# Fitting a minibinder to an epimerase/dehydratase family protein

The surface this binder covers is a stretch of helix and neighbouring strands, with hydrophobic side chains bordered by polar and charged ones. It belongs to an NAD-dependent epimerase/dehydratase family protein from Bacilli, and the sequence here may be one domain of it.

Target: MKNILITGTNSYSRNSLSSWLTRYPDDYSIDTISLRDNAWKAKDFSYYDVVFHVAGIAHVSSDPNMEEEYYRVNRDLTIETAEKAKRDGAEQFIFMTVL

Starting binder, 94 residues: SFREFLEELRALLEELLGEAEPGSEEARSLRKALEILDELGRREPTAETVFLIKAAIMIELAAGGVPFEAQRRFAEFLEERFDKVVAEALFSEQ

This is the structural model for those sequences.
Amino acid sequence: MKNILITGTNSYSRNSLSSWLTRYPDDYSIDTISLRDNAWKAKDFSYYDVVFHVAGIAHVSSDPNMEEEYYRVNRDLTIETAEKAKRDGAEQFIFMTVL
Amino acid sequence: SFREFLEELRALLEELLGEAEPGSEEARSLRKALEILDELGRREPTAETVFLIKAAIMIELAAGGVPFEAQRRFAEFLEERFDKVVAEALFSEQ
């Protein structure tokens, strides 16, 4: 049994991956956590063998300011999550983007 | 093409398996990765399917105690081909 935490800003990809992995309940214990509020900062990541962070490039409006802010927020969250996984002592952190 | 992607990925996983100690946790994890590839490879060649292949296998190799160097070889193979395969899948859905 391996303990997996799935994080990230792309909820569709997080849910799709979680749904697939739960087909193997003898192999994986799957948790997901939203990054939309600050609750994830209080969670202890040291329990997990793998923290898997998935970020997506969302289709934003043609407003360049909204697009830039979206990418900036995603980048900052990826860095913060990776740093927390390292501080907490998670075994591995994997970052993956989707288009 | 999607079939070429699957064949190349299978060849890489089999190469890694041949380098692993028989009966090890690494070998067991690589065999599981091959099962995942076979099952997902039967799905429609969509961007979601390609994402699932990449994500589920990366997680299995990491969780199964496969050495980081082998994990990196798999990840580097995917980076070289990932955007191309996704683009082909997106255009094929039209």

Every structure here is a computational prediction, and every outcome is calculated from its interface rather than measured.

At the start, the binder's helix 3 lies across target Leu17, Phe52 and Met96, while its helix 2 meets target Trp20, Arg23 and Asp27. Each mutant is made from, and compared with, the best design so far: the incumbent.

## Mutant 1

Q: What happens with L40P, M58A and Q71G, in binder helices 2, 3 and 4?

A: The mutant ranks lower. Binder position 40 leaves target Trp20, position 58 trades target Met96 for Ile94, and position 71 loses a faint contact with target Gln92. The binder also shifts on the target. Proline and glycine both tend to destabilize helices, which may contribute.

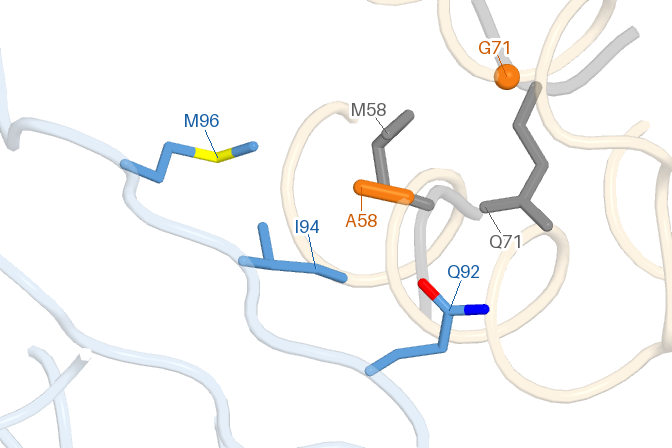
M58A and Q71G beside target Gln92, Ile94 and Met96, with old side chains gray, new ones orange and target residues blue. In every panel, a dashed line is a polar contact in that particular model; some don't hold up in repeat predictions, and the text doesn't count them.

## Mutant 2

Q: How do L52S, A56Q and E60L, all in helix 3, fare?

A: They bring a large predicted loss. In the incumbent, binder Leu52 rests against target Leu17, Ala56 grazes target Leu17, Trp20 and Leu21, and Glu60 hydrogen-bonds to target Tyr28. The mutant cannot be placed reliably on the target, so its contacts are unknown. Polar side chains may suit this greasy patch poorly when they are the wrong size.

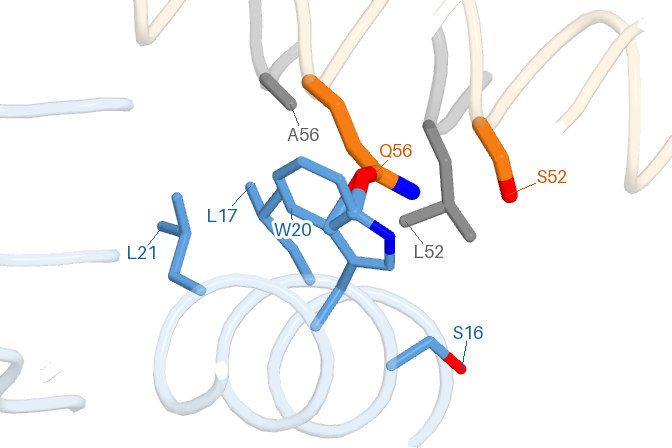
A56Q and L52S beside target Ser16, Leu17, Trp20 and Leu21.

## Mutant 3

Q: What does E8D do in helix 1?

A: The ranking is about the same, and the incumbent stays. Neither acid makes lasting contact with the target. Elsewhere, binder Met58 picks up target Ile94, without evident benefit.

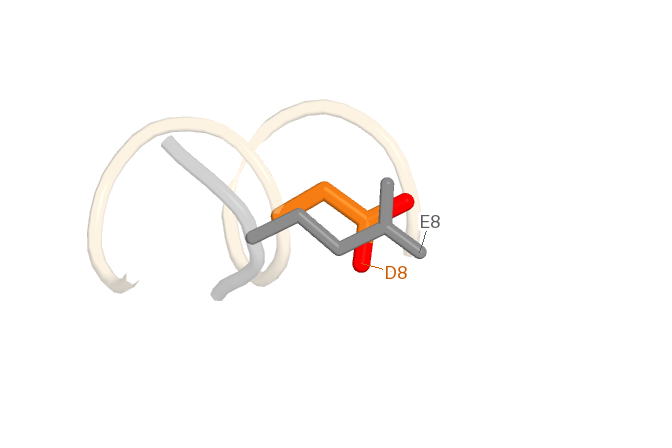
E8D, with no target residue near enough to draw.

## Mutant 4

Q: And E88S, in the binder's strand?

A: It ranks higher and becomes the incumbent. Binder Glu88 had no stable contact, whereas Ser88 sits against target Ile94. A small, uncharged residue probably fits better beside this hydrophobic side chain. Binder Met58 also reaches Ile94, but it did so in mutant 3 without a gain.

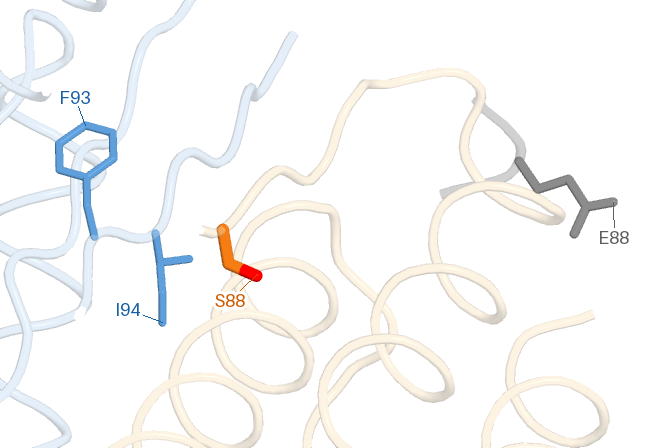
E88S near target Phe93 and Ile94, with the old binder overlaid on the new pose.

## Mutant 5

Q: Where does F51W, in helix 3, rank?

A: Lower. Binder Phe51 nestles among target Ser13, Leu17, Phe52, Val54, Met96 and Val98. Tryptophan reaches target Leu99 and hydrogen-bonds to the Thr97 backbone, but gives up Phe52 and Val98. The larger ring seems to fit this hydrophobic pocket less well, despite its new bond.

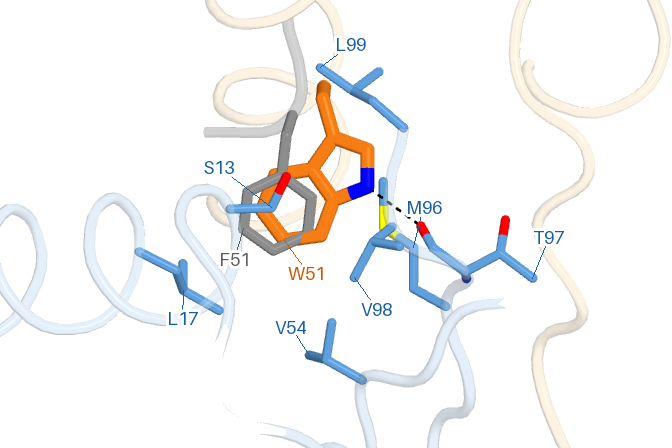
F51W among target Ser13, Leu17, Val54 and Met96 through Leu99.

## Mutant 6

Q: What follows from M58W in helix 3 with Q71Y in helix 4?

A: The pair ranks far lower. Binder Trp58 keeps target Ile94 and adds Met96, but Tyr71 forfeits glutamine's hydrogen bond to target Gln92 and only brushes Ile94. Target Lys2 loses its bond to the backbone of binder Ala63, while gaining a salt bridge to binder Glu60. Lost hydrogen bonds or added bulk could be responsible.

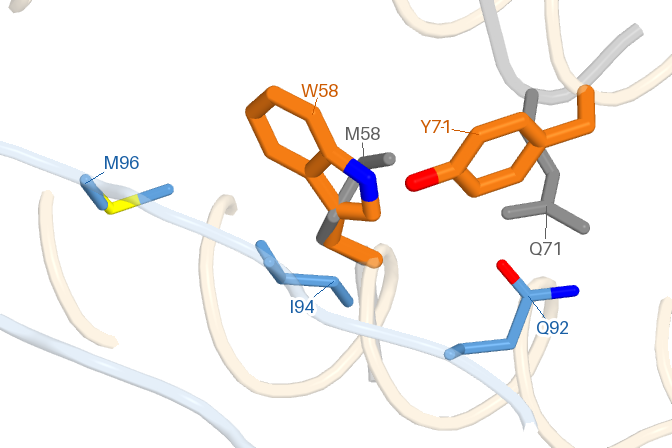
M58W and Q71Y beside target Gln92, Ile94 and Met96.

## Mutant 7

Q: How about two loop changes, R43K and V85A?

A: The result is a predicted loss. Binder Arg43 lay against target Trp20, albeit near the like-charged Arg23, and binder Val85 skimmed target Phe95, Met96 and Thr97. Neither replacement holds a contact. Arginine's flat end may suit the tryptophan ring, though the changes are not separated here.

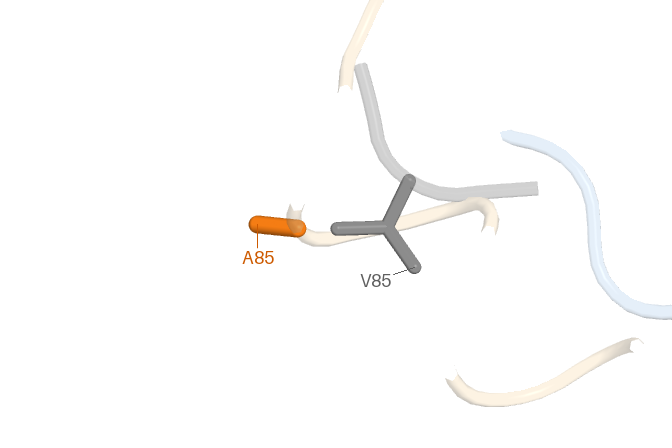
V85A, with no target residue close enough to show.

## Mutant 8

Q: What comes of F51Q in helix 3 with A87V in the strand?

A: This mutant ranks lower. Binder Gln51 hydrogen-bonds to the target's Thr97 backbone but keeps only Val98 from the pocket, and binder Glu48 loses its bonds to target Tyr12 and Ser16. Binder Val87 pairs with target Phe95 just as alanine did, so suspicion falls on position 51.

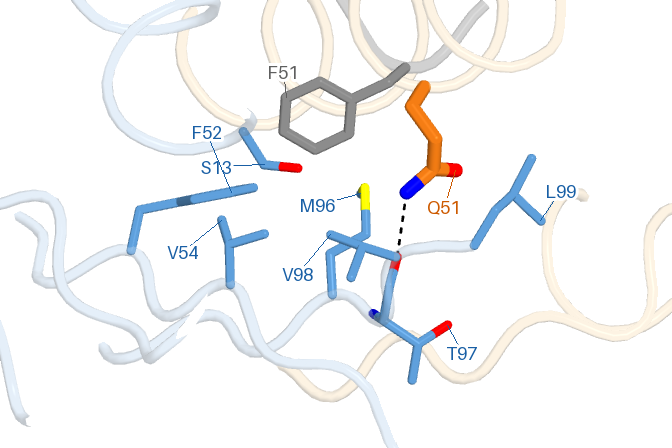
F51Q among target Ser13, Phe52, Val54 and Met96 through Leu99.

## Mutant 9

Q: How do the loop changes V85D and E93L compare?

A: They give a predicted gain, and both are carried forward. Binder Glu93 had no settled partner. Leu93 lies against target Ala85, Lys86 and Ala90 through Phe93, and forms a backbone hydrogen bond with Glu91. Binder Asp85, like the valine before it, only grazes the target. Leucine anchoring the binder's tail is the likelier explanation, though it is not tested alone.

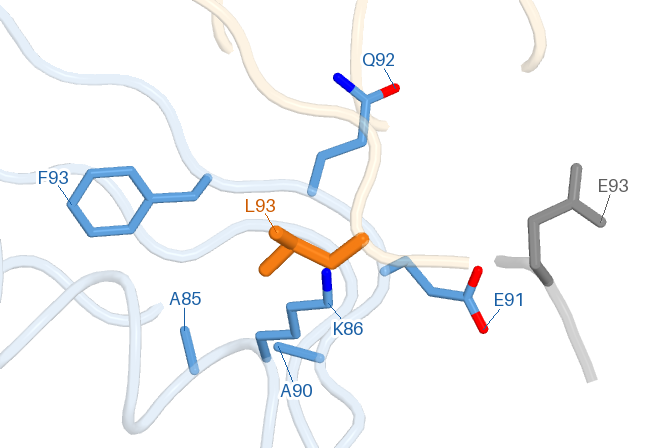
E93L near target Ala85, Lys86 and Ala90 through Phe93, with the old binder overlaid on the new pose.

## Mutant 10

Q: What do E48P and F51L do in helix 3?

A: Together they rank lower. Binder Pro48 cannot reproduce glutamate's hydrogen bonds to target Tyr12 and Ser16. Binder Leu51 remains hydrophobic but reaches only target Met96 and Val98, apparently leaving the pocket underfilled.

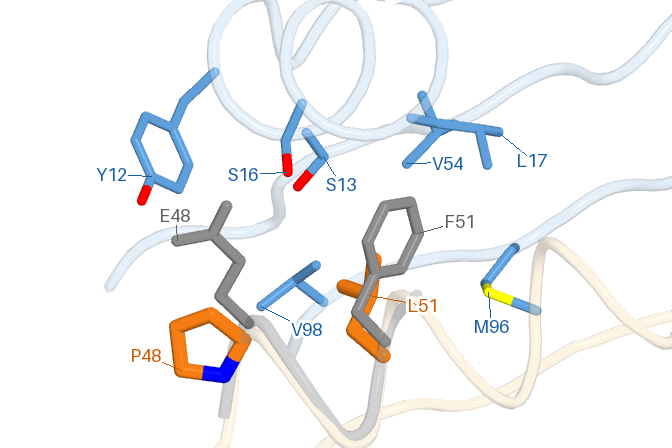
F51L and E48P near target Tyr12, Ser16, Leu17, Met96 and Val98.

## Mutant 11

Q: And L52Y with A63V, in the same helix?

A: The predicted loss is large. Binder Tyr52 gives up leucine's contact with target Leu17 and hydrogen-bonds to Ser16, which binder Glu48 now releases. Binder Val63 keeps target Lys2 and adds Ile4 and Tyr28. Tyrosine may be displacing a useful partner, or either larger residue may crowd the helix.

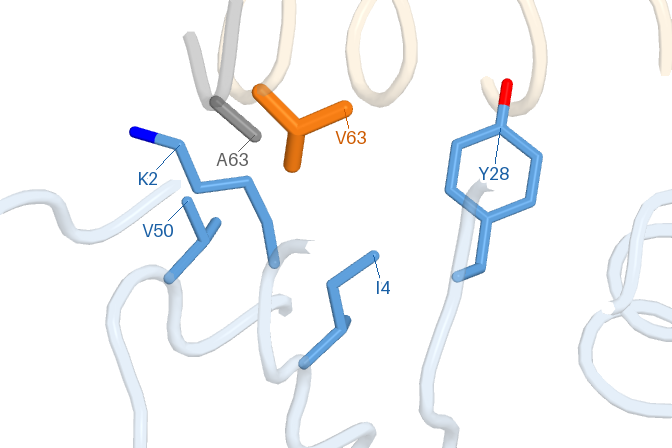
A63V beside target Lys2, Ile4, Tyr28 and Val50.

## Mutant 12

Q: Where does F51L land when paired with E60D?

A: It ranks far lower. Binder Leu51 again retains only target Met96 and Val98. Binder Asp60 still hydrogen-bonds to target Tyr28 but loses glutamate's salt bridge to target Lys2. The charge is unchanged, so the shorter side chain probably lacks the reach to serve both.

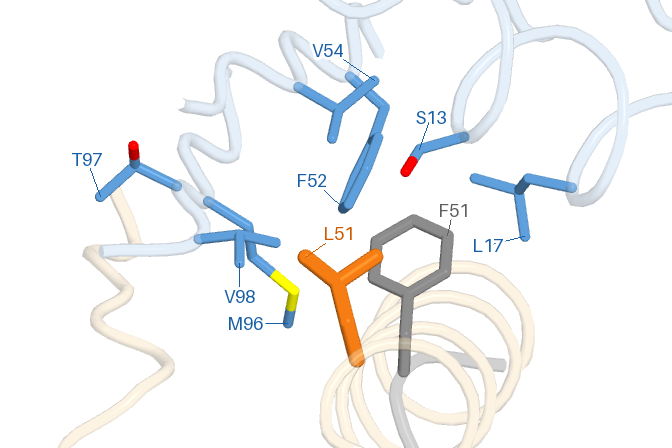
F51L among target Ser13, Leu17, Phe52, Val54, Met96 and Val98.

## Mutant 13

Q: What about R43V in a loop, with A55Y and A63Y in helix 3?

A: A large predicted loss follows. Binder Val43 has no lasting contact, while Tyr55 extends to target Met96, Thr97 and Val98, and Tyr63 spreads from target Lys2 to neighbours including Ile4 and Tyr28. Meanwhile, binder Phe51 loses target Phe52, and binder Glu48 sits less snugly against target Tyr12 and Ser16. The new rings may win their contacts by disturbing the existing fit.

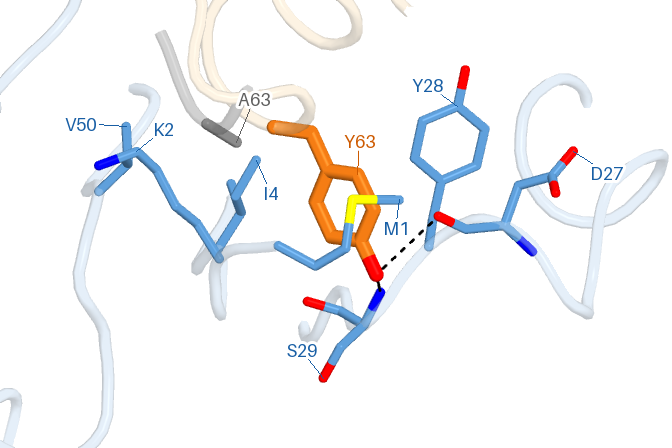
A63Y beside target Met1, Lys2, Ile4, Asp27, Tyr28 and Ser29.

## Mutant 14

Q: How do A56S in helix 3, V86S in a loop and A87I in the strand fare?

A: The mutant ranks higher and takes over as incumbent. Binder Ser56 hydrogen-bonds to target Trp20, where alanine simply rested against it. Binder Ile87 keeps the backbone pairing with target Thr97, adds further hydrogen bonding there and leans on Phe95. Binder position 86 stays peripheral. Both the small polar serine and the strand-friendly isoleucine are plausible contributors.

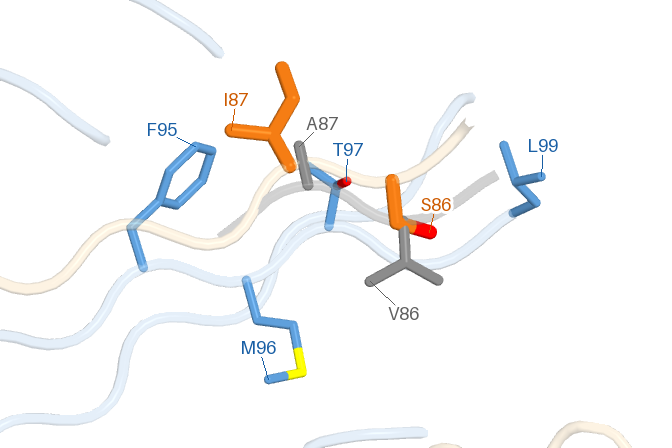
A87I and V86S beside target Phe95, Met96, Thr97 and Leu99.

## Mutant 15

Q: What happens with K32Q and L40V in helix 2, plus F51E in helix 3?

A: This combination ranks far lower. Binder Gln32 loses lysine's salt bridge to target Asp27, while Val40 still meets target Trp20. Binder Glu51 touches only target Val98, and a charge at this hydrophobic pocket is probably costly.

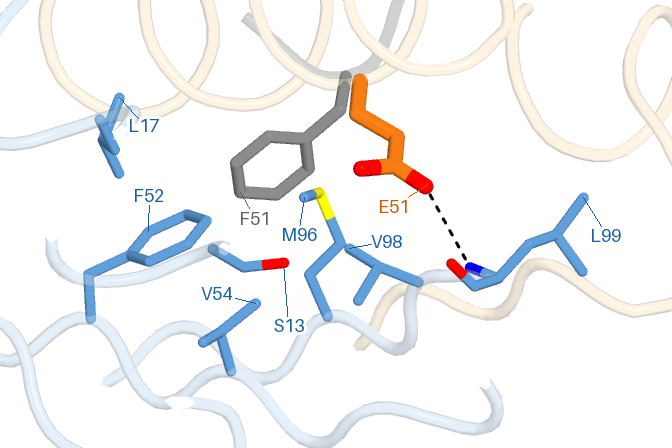
F51E among target Leu17, Phe52, Val54, Met96 and Val98.

## Mutant 16

Q: And K32N in helix 2 with A55R in helix 3?

A: They produce a large predicted loss. Binder Asn32 keeps target Tyr24 but not the Asp27 salt bridge, which binder Arg28 takes up. Binder Ala55 fitted against target Leu17 and Phe52. Arginine keeps both, hydrogen-bonds to target Ser13 and reaches Val54 and Met96, likely burying too much bulk and charge among hydrophobic residues.

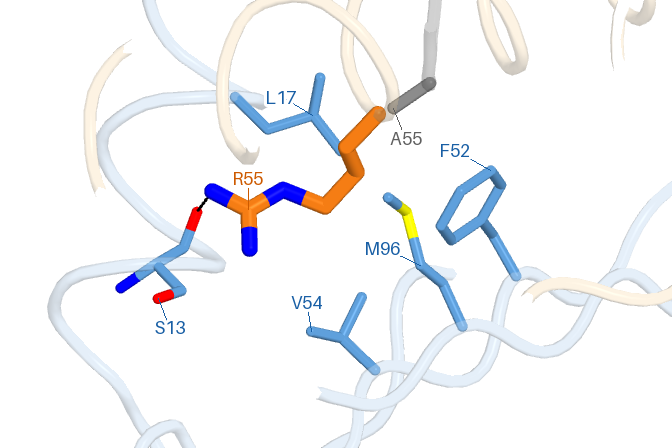
A55R among target Ser13, Leu17, Phe52, Val54 and Met96.

## What this target wants

The best design is mutant 14, which ranks far higher than the start and has a confidently predicted interface. It carries A56S, V85D, V86S, A87I, E88S and E93L.

Final binder: SFREFLEELRALLEELLGEAEPGSEEARSLRKALEILDELGRREPTAETVFLIKASIMIELAAGGVPFEAQRRFAEFLEERFDKDSISALFSLQ

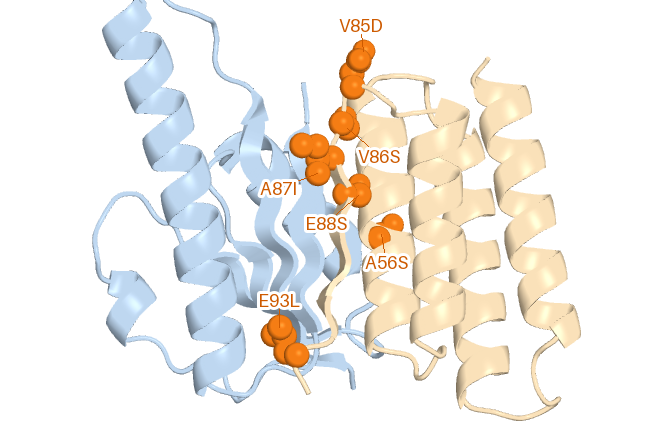
The final complex, with the target pale blue, the binder pale orange and side chains that differ from the start as orange spheres.

The predictions favor a closely fitted hydrophobic face on helix 3. Binder Phe51 fills the pocket around target Leu17, Phe52 and Met96, supported by binder Leu52 and Ile59, with small residues at 55, 56 and 63. Around it, they favor polar side chains with enough reach: binder Glu48 to target Tyr12 and Ser16, Glu60 to target Lys2 and Tyr28, Lys32 to target Asp27, and Gln71 to target Gln92. Binder Glu39, Leu40, Arg43 and Ser56 gather around target Trp20.

Every predicted gain includes a change in or near the binder's strand. In the favored arrangement, binder Ile87, Ala89, Phe91 and Leu93 pair their backbones with target Thr97, Phe95, Phe93 and Glu91 while supplying hydrophobic side chains, and serine is preferred to glutamate at 88.

The predictions argue against replacing binder Phe51, enlarging positions 55 or 63, shortening the salt-bridging side chains, or putting proline or glycine in the interface helices. Most of these warnings rest on combined changes, so the cost of each alone remains uncertain.